Researcher: A tryptophan sits in a loop at the very tail of this target, beside a largely helical site. The target is a DUF1922 domain-containing protein from Methanomicrobiales, and the binder is a nanobody, numbered sequentially rather than by an antibody scheme.

Target: MFLVIRCGGCSHMMTAPDYRHHMLCPVCGVTTALEGTRVYVTCRERAVAENIAEQLVRIFARRHGKDLTEEELHMLRQRFAAWERQSGWF

Starting binder: DVQLVESGGGLVQPGGSLRLSCAASGFTFSTFDTGWFRQAPGKEREFIGAILQGVDDAFYAVSEWGRFTISRDNSKNTLYLQMNSLRPEDTAVYYCAAGPFDEKRSRYGKDYWGQGTLVTVSS

A model of the two together, with the target as the first chain:
Amino acid sequence: MFLVIRCGGCSHMMTAPDYRHHMLCPVCGVTTALEGTRVYVTCRERAVAENIAEQLVRIFARRHGKDLTEEELHMLRQRFAAWERQSGWF
Amino acid sequence: DVQLVESGGGLVQPGGSLRLSCAASGFTFSTFDTGWFRQAPGKEREFIGAILQGVDDAFYAVSEWGRFTISRDNSKNTLYLQMNSLRPEDTAVYYCAAGPFDEKRSRYGKDYWGQGTLVTVSS
């Protein structure tokens, strides 16, 4: 599984395999610990996770950097799980 | 009764742009996940993207990322699909839809579909 997360240093959206403990940010060079970090979605495929991360960057830009609320995050996770079961949707 | 009506389809040259509209009546778009699908001749229906209920931002199929933009005007109860850099492969009937889009959740409501609008991309 692949996690979609934010860098703890520069807030860049990143993907990480779920077996990792830390991820190096390619933008700012800060290493983010995966334990306790906010996970936006978990994906079966790396390409899907990377695509969702790019889409979240655009969403955050439209919100002037404002993060998803807990309610919005819950809805995103629930819909993504349902839609990932549909062939070719993500 | 619930009705979705697509419009704005037509003939466009490769590289061109087109905006599709979907007017809803009998329900409020913001209470559903709402999105666009397309079906080319001889192919299965393809998901383009949708605006998630509660999040109010659009998410797109991986294959469609970058060229298409979905938006909604709640005052007109209308969903839009802006298509740029069109290619002959984008030729299809385009459908708007509202619903949970989840066969396991059908008891929470059913999906609603428009009749479709034809987009032809040809030189």

How do they meet?

Modeller: Every structure and binding change here is computed, not measured. That tryptophan, Trp89, lies against binder Phe37, Phe47 and Phe101. Binder Asp33 and Leu52 meet target Arg79 and Trp83, while binder Phe59 rests on target Gln55, Leu56, Ile59 and Leu76. Each step edits the best binder so far, which we call the reference.

Researcher: The first step is p.Phe101Ser, replacing the CDR3 ring that touches target Trp89. Would it hurt binding?

Modeller: Yes, it's predicted to hurt badly, and no reliable pose emerges. In this design Phe101 is CDR3's only hold on that tryptophan, and serine probably cannot replace it. The start remains the reference.

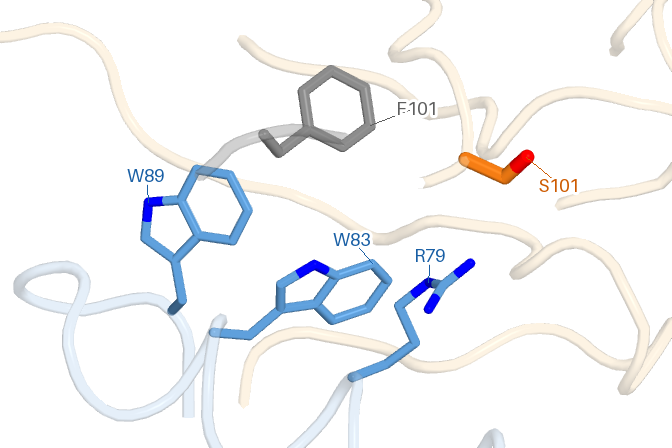
Binder p.Phe101Ser is overlaid on the earlier pose, with the old side chain gray, the new one orange, and target Arg79, Trp83 and Trp89 blue. Each close-up shows one of several predicted models, with close polar atoms joined by dashes; the discussion ignores those that don't recur across predictions.

Researcher: In CDR3, Glu103 only grazes target Gln86. Is p.Glu103Gln affinity-enhancing, affinity-reducing or neutral?

Modeller: Neutral, as modelled, so the reference stays. The glutamine makes no lasting contact, which suggests the charge matters little here.

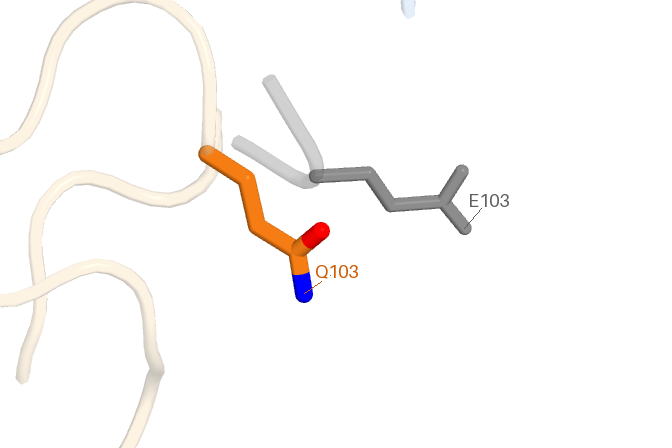
Binder p.Glu103Gln is shown with no target residue near enough to draw.

Researcher: Next come p.Gly99Phe and p.Lys110Leu together, at CDR3 positions without steady target contact. How is the favourability of binding affected?

Modeller: It's predicted to go up, and this becomes the reference. Binder Phe99 packs against target Trp89, while Leu110 stays unengaged. The pose shifts: binder Phe47 trades target Trp83 for Phe90, and the backbone of binder Tyr60 hydrogen-bonds to target Asn51. The new aromatic contact is a plausible cause, but the two edits aren't separated.

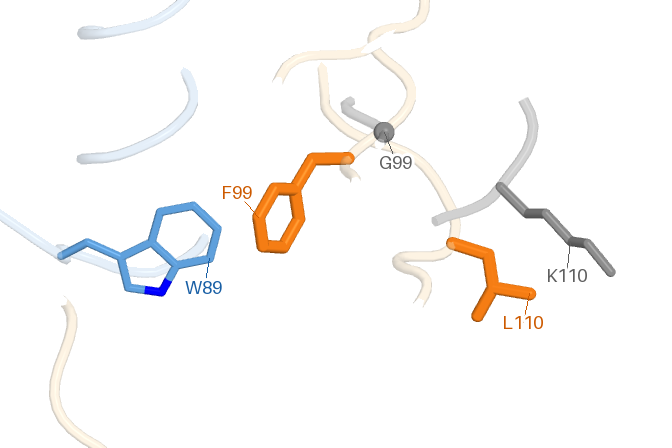
Binder p.Gly99Phe and p.Lys110Leu are shown with target Trp89.

Researcher: Ala58 in CDR2 brushes target Gln55 and Ile59. Tell me plainly whether p.Ala58Tyr helps or harms.

Modeller: It harms predicted binding greatly and is dropped. The binder can't be placed with confidence, so contacts offer no explanation; perhaps a ring is too bulky here.

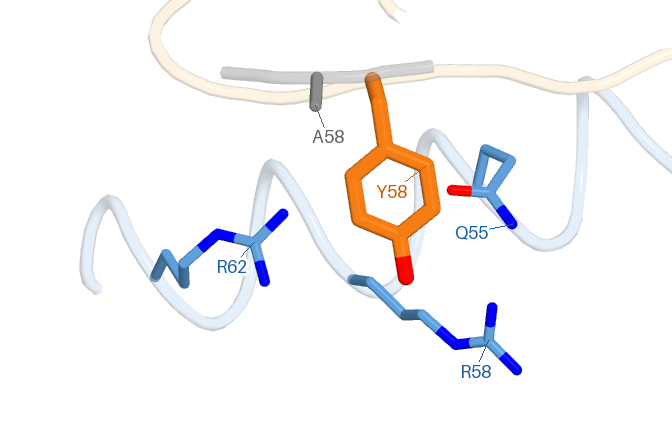
Binder p.Ala58Tyr is shown with target Gln55, Arg58 and Arg62.

Researcher: Now p.Asp57Glu with p.Ala58Phe. Beside that same alanine, binder Asp57 touches target Ile59 and forms salt bridges with Arg62 and Arg63. Should the pair be avoided?

Modeller: Yes, computed binding drops, so the reference holds. Glu57 keeps those contacts, and Phe58 only skims target Gln55 and Arg62. Nearby, binder Leu52 loses target Leu76, and binder Phe59 loses target Leu56. A ring at 58 may disturb its neighbours, though the longer acid could contribute.

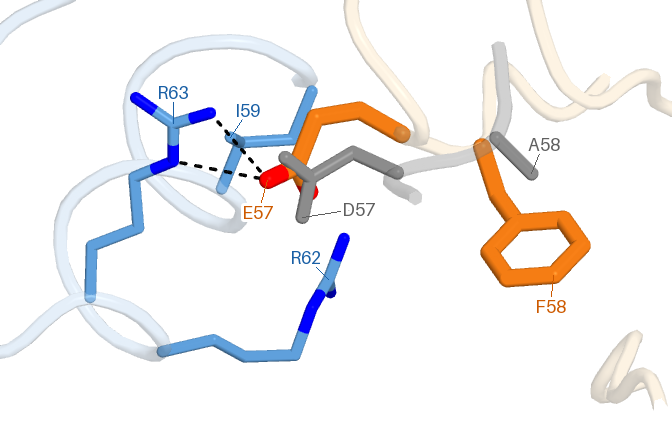
Binder p.Asp57Glu and p.Ala58Phe are shown with target Ile59, Arg62 and Arg63.

Researcher: In the reference, binder Phe101 now lies against target Gln78, Arg79 and Ala82. Would p.Phe101Asp hurt how the binder sticks?

Modeller: No, it's actually predicted to help, and it joins the reference. Asp101 hardly reaches target Arg79, but binder Asp33 gains a hydrogen bond to target Trp83, and both Asp33 and binder Phe47 pack against that ring. This apparently outweighs losses that include binder Glu103's salt bridge to target Arg79. With Phe99 covering target Trp89, the ring at 101 is probably no longer needed as it is in the starting design.

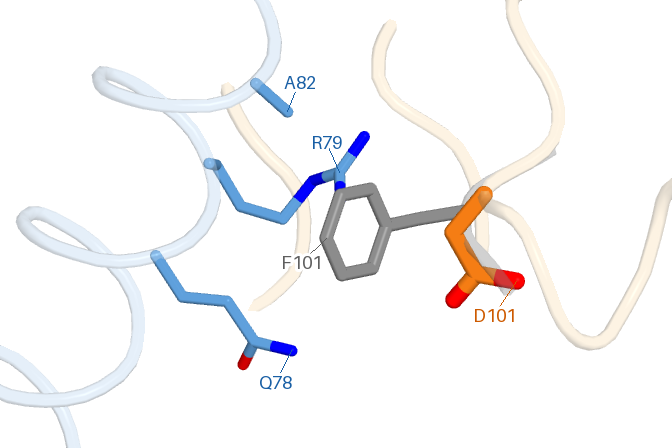
Binder p.Phe101Asp is shown with target Gln78, Arg79 and Ala82.

Researcher: Leu52 in CDR2 contacts target Arg79, Trp83 and Phe90. How would you classify p.Leu52Phe?

Modeller: Affinity-enhancing, by prediction, and it is carried forward. Phe52 keeps those partners and adds target Leu76 and Phe80. The broader ring seems to fill this mostly hydrophobic patch more completely.

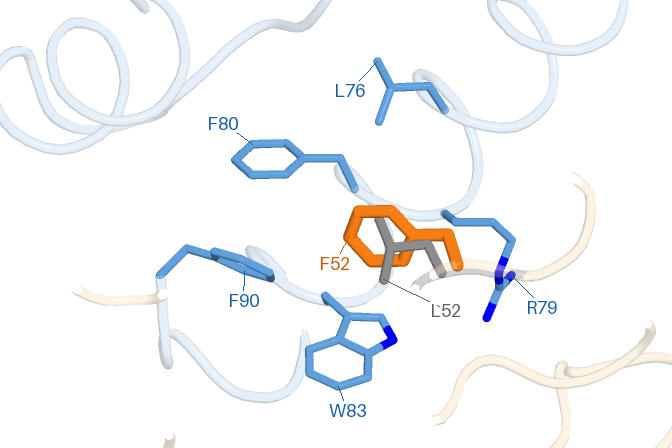
Binder p.Leu52Phe is shown with target Leu76, Arg79, Phe80, Trp83 and Phe90.

Researcher: Asp33 in CDR1 nestles against target Arg79 and Trp83, with a salt bridge to the first and a hydrogen bond to the second. What does p.Asp33Tyr do to the favourability of binding?

Modeller: It falls steeply in the prediction, with no dependable pose, so Asp33 stays. Tyrosine removes the charge and adds bulk, and either could be responsible.

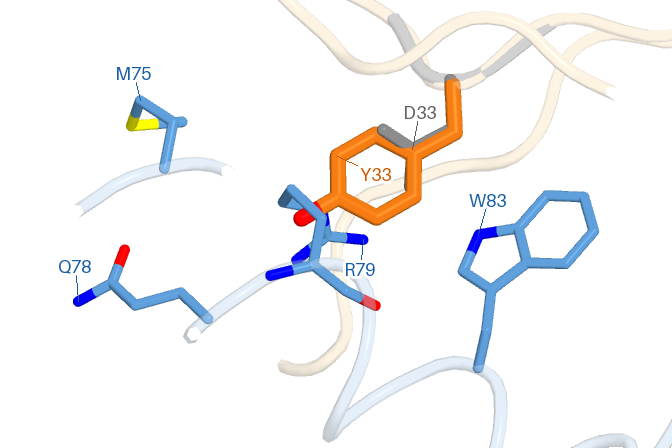
Binder p.Asp33Tyr is overlaid on the earlier pose with target Met75, Gln78, Arg79 and Trp83.

Researcher: Does p.Asp33Ser, putting a small polar residue in place of that salt bridge partner, help or harm?

Modeller: It's expected to harm severely and isn't kept. The pose shifts, Ser33 touches target Met75 instead, and binder Phe52 loses target Phe80. Serine is small, so bulk alone is unlikely to explain this position's sensitivity.

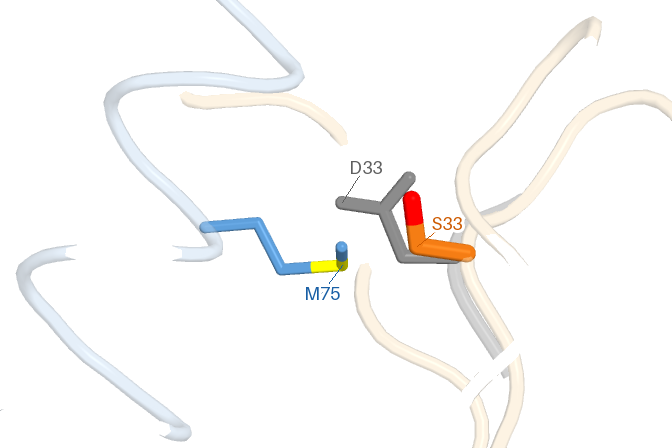
Binder p.Asp33Ser is shown with target Met75, the old binder overlaid on the new pose.

Researcher: Then p.Asp33Lys reverses the charge facing target Arg79. Is that one to avoid?

Modeller: Yes, modelled binding drops sharply, and the reference stands. There is no trustworthy pose, but repulsion between lysine and arginine is a reasonable guess.

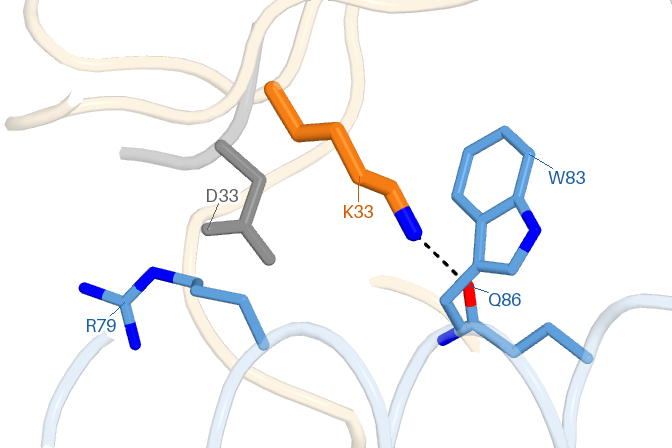
Binder p.Asp33Lys is shown with target Arg79, Trp83 and Gln86.

Researcher: Would p.Asp33Ile hurt, offering target Arg79 and Trp83 a hydrophobic neighbour instead?

Modeller: Yes, it's predicted to hurt a great deal, so it is set aside. Ile33 finds no stable partner, and binder Val55 loses target Leu76. Hydrophobic surface apparently can't stand in for the polar bonds.

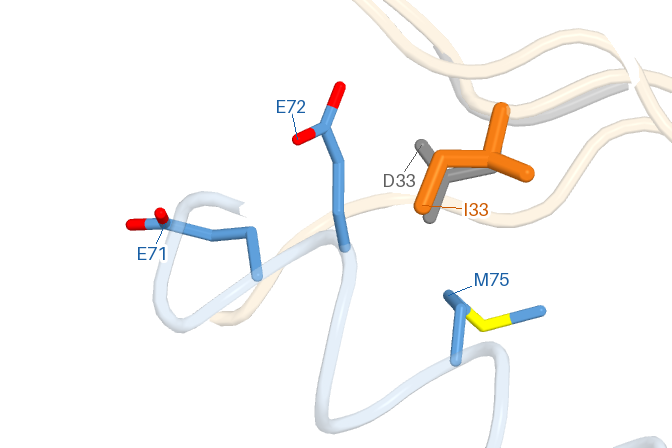
Binder p.Asp33Ile is shown with target Glu71, Glu72 and Met75, the old binder overlaid on the new pose.

Researcher: Classify p.Val55Gly with p.Glu103Arg. Val55 in CDR2 rests on target Glu72, Met75 and Leu76, while binder Glu103 has no steady contact.

Modeller: Strongly affinity-reducing, as computed, and neither is kept. The binder adopts a different pose in which neither new residue engages the target. Losing valine's packing may loosen CDR2, but the charge reversal could also matter.

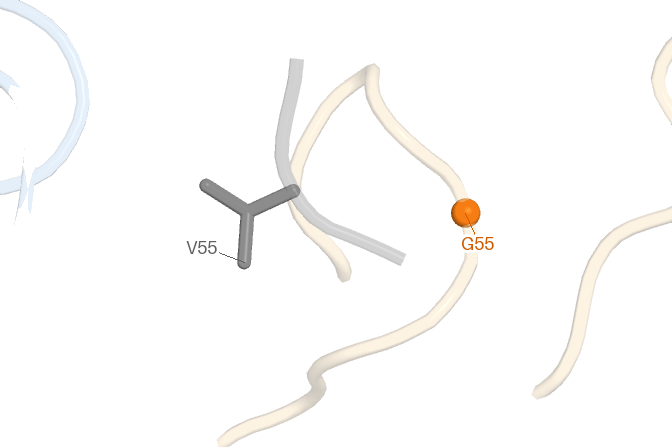
Binder p.Val55Gly is shown with no target residue near enough to draw.

Researcher: With p.Asp33Gly, the side chain bonded to target Arg79 and Trp83 disappears. How does favourability respond?

Modeller: It's predicted to go far down, without a credible pose, and the reference is unchanged. Replacements large and small all fare poorly, which points to the lost carboxylate.

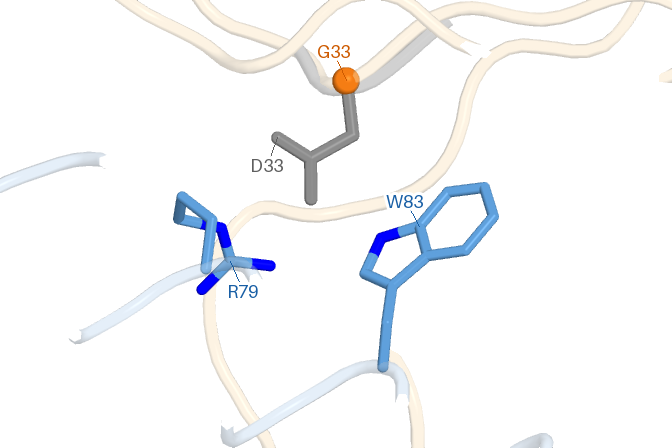
Binder p.Asp33Gly is overlaid on the earlier pose with target Arg79 and Trp83.

Researcher: Take p.Gln53Trp with p.Phe99Leu. Gln53 in CDR2 touches target Met75 and Arg79, and binder Phe99 touches target Trp83 and Trp89. Help or harm?

Modeller: Heavy harm to predicted binding, so both are dropped. No convincing pose remains to explain it. Tryptophan might crowd the helix, or leucine might cover the target's rings less well.

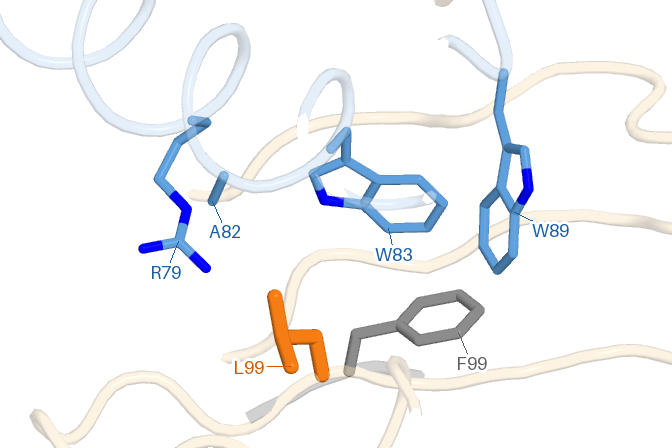
Binder p.Phe99Leu is shown with target Arg79, Ala82, Trp83 and Trp89.

Researcher: In CDR3, Asp101 just grazes target Arg79, and Arg107 has no regular partner. Should p.Asp101Phe with p.Arg107Glu be avoided?

Modeller: Yes, expected binding falls a long way, and the reference stays. Phe101 regains target Gln78, Arg79 and Ala82, while Glu107 brushes target Ala82, Arg85 and Gln86. But binder Asp33 loses target Trp83, and binder Phe52 loses target Phe80. The Trp83 loss reverses the gain from p.Phe101Asp, which implicates the ring without clearing Glu107.

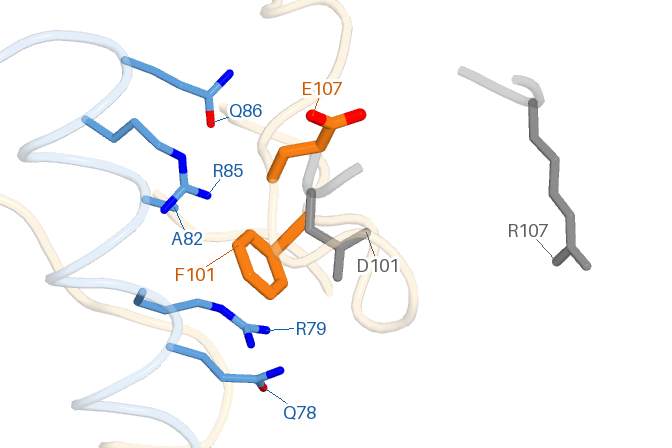
Binder p.Asp101Phe and p.Arg107Glu are shown with target Gln78, Arg79, Ala82, Arg85 and Gln86.

Researcher: Would p.Asp101Trp alone hurt, given that aspartate's faint contact with target Arg79?

Modeller: Yes, the predicted loss is large, so Asp101 remains. Trp101 lies against target Gln78, Arg79 and Ala82, and again binder Asp33 loses its hold on target Trp83. A ring here seems to gain its own contacts at the cost of more valuable ones.

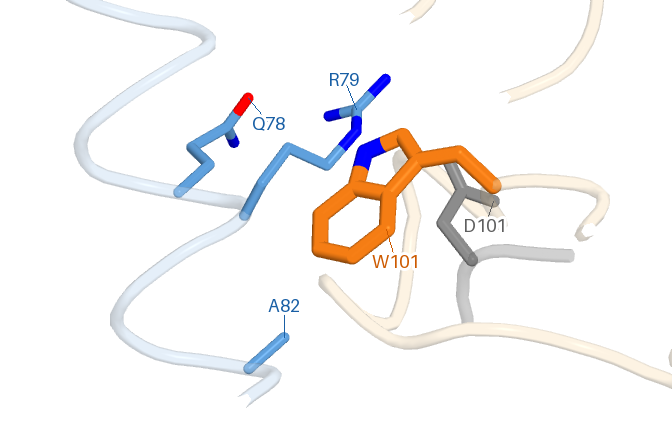
Binder p.Asp101Trp is shown with target Gln78, Arg79 and Ala82.

Researcher: Gly54 in CDR2 lightly touches target Glu72 and Met75. Is p.Gly54Lys enhancing, reducing or neutral?

Modeller: It greatly reduces modelled affinity, despite the nearby acid, and isn't kept. The pose is too uncertain to show why. The loop may need glycine's small size or backbone freedom.

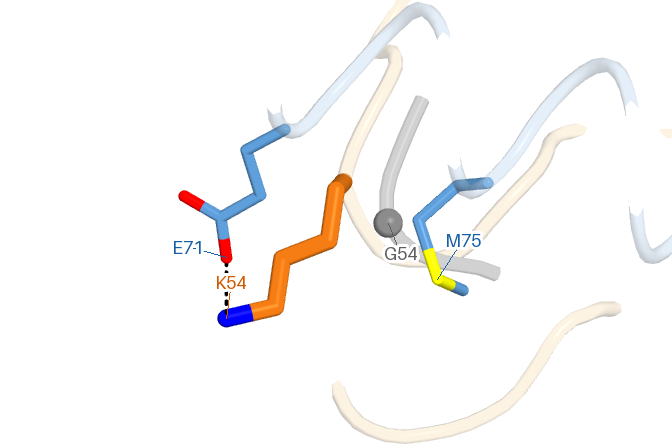
Binder p.Gly54Lys is shown with target Glu71 and Met75.

Researcher: Binder Phe52 contacts target Leu76, Arg79, Phe80, Trp83 and Phe90, and binder Val55 contacts target Glu72, Met75 and Leu76. How do p.Phe52Met and p.Val55Ile together affect favourability?

Modeller: It goes down sharply in the calculation, so the reference holds. Met52 lacks target Leu76 and Trp83, and Ile55 lacks target Glu72, though their other contacts persist. A flexible chain probably fills the patch less well than a ring, but either edit could contribute.

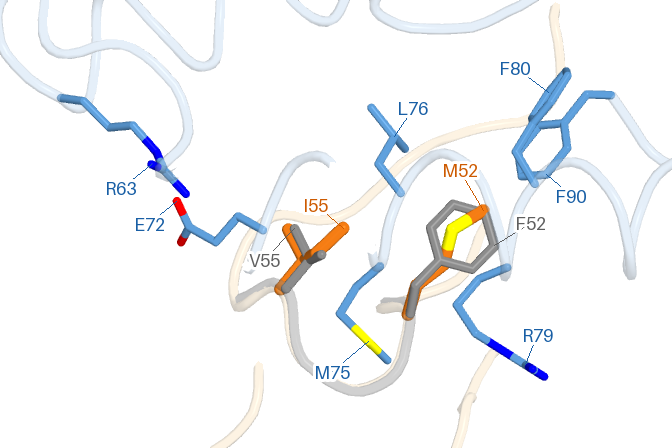
Binder p.Phe52Met and p.Val55Ile are shown with target residues including Glu72, Met75, Leu76, Arg79, Phe80 and Phe90.

Researcher: Now p.Val55Ile comes with p.Asp57Tyr. The valine has those same contacts, while binder Asp57 touches target Ile59, pairs with Arg63 and sits near the like-charged Glu72. Does this help or harm?

Modeller: It harms predicted binding and is not adopted. Tyr57 packs against target Ile59 and Leu68 but has no salt bridge, and Ile55 keeps only target Met75. Those losses may outweigh any relief from charge repulsion; neither edit is isolated.

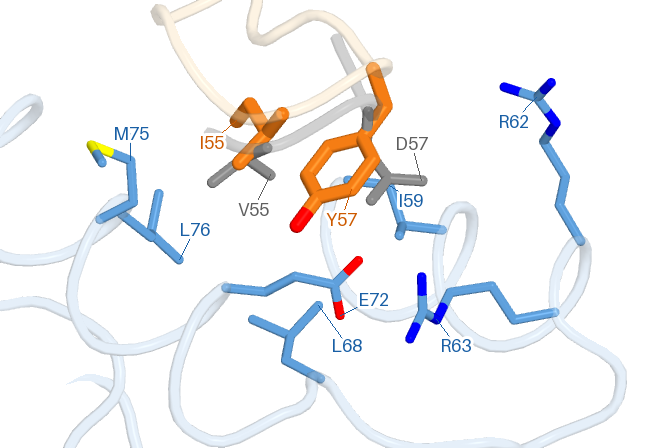
Binder p.Asp57Tyr and p.Val55Ile are shown with target residues including Ile59, Arg63, Leu68, Glu72 and Met75.

Researcher: Which design ranks best overall?

Modeller: The one carrying p.Leu52Phe, p.Gly99Phe, p.Phe101Asp and p.Lys110Leu. It is predicted to bind far better than the start, with a confidently modelled interface.

Its sequence is: DVQLVESGGGLVQPGGSLRLSCAASGFTFSTFDTGWFRQAPGKEREFIGAIFQGVDDAFYAVSEWGRFTISRDNSKNTLYLQMNSLRPEDTAVYYCAAFPDDEKRSRYGLDYWGQGTLVTVSS

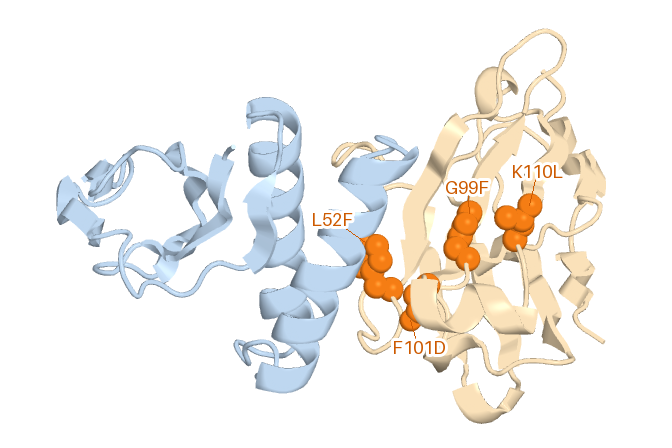
The final complex shows the target in pale blue and the binder in pale orange, with side chains that differ from the start as orange spheres.

Researcher: So what does this target want from a binder?

Modeller: The predictions favour aromatic rings against its own. Binder Phe52 fills the patch around target Leu76, Phe80, Trp83 and Phe90, while binder Phe99 and framework Phe37 and Phe47 gather around target Trp89. They also favour aspartate at binder position 33, bonded to target Arg79 and Trp83, over every replacement tried. Binder Phe59 and backbone hydrogen bonds from Tyr60, Ala61 and Ser63 extend the interface, though no step tests them.

Elsewhere on the binder, the predictions favour keeping Gly54 and a small residue at 58 and, on the weaker evidence of paired edits, Val55 and an acid at 57 facing target Arg63. They argue against leaving target Trp89 without a CDR3 ring and, once Phe99 supplies it, against another ring at 101, where a lightly engaged aspartate fares better.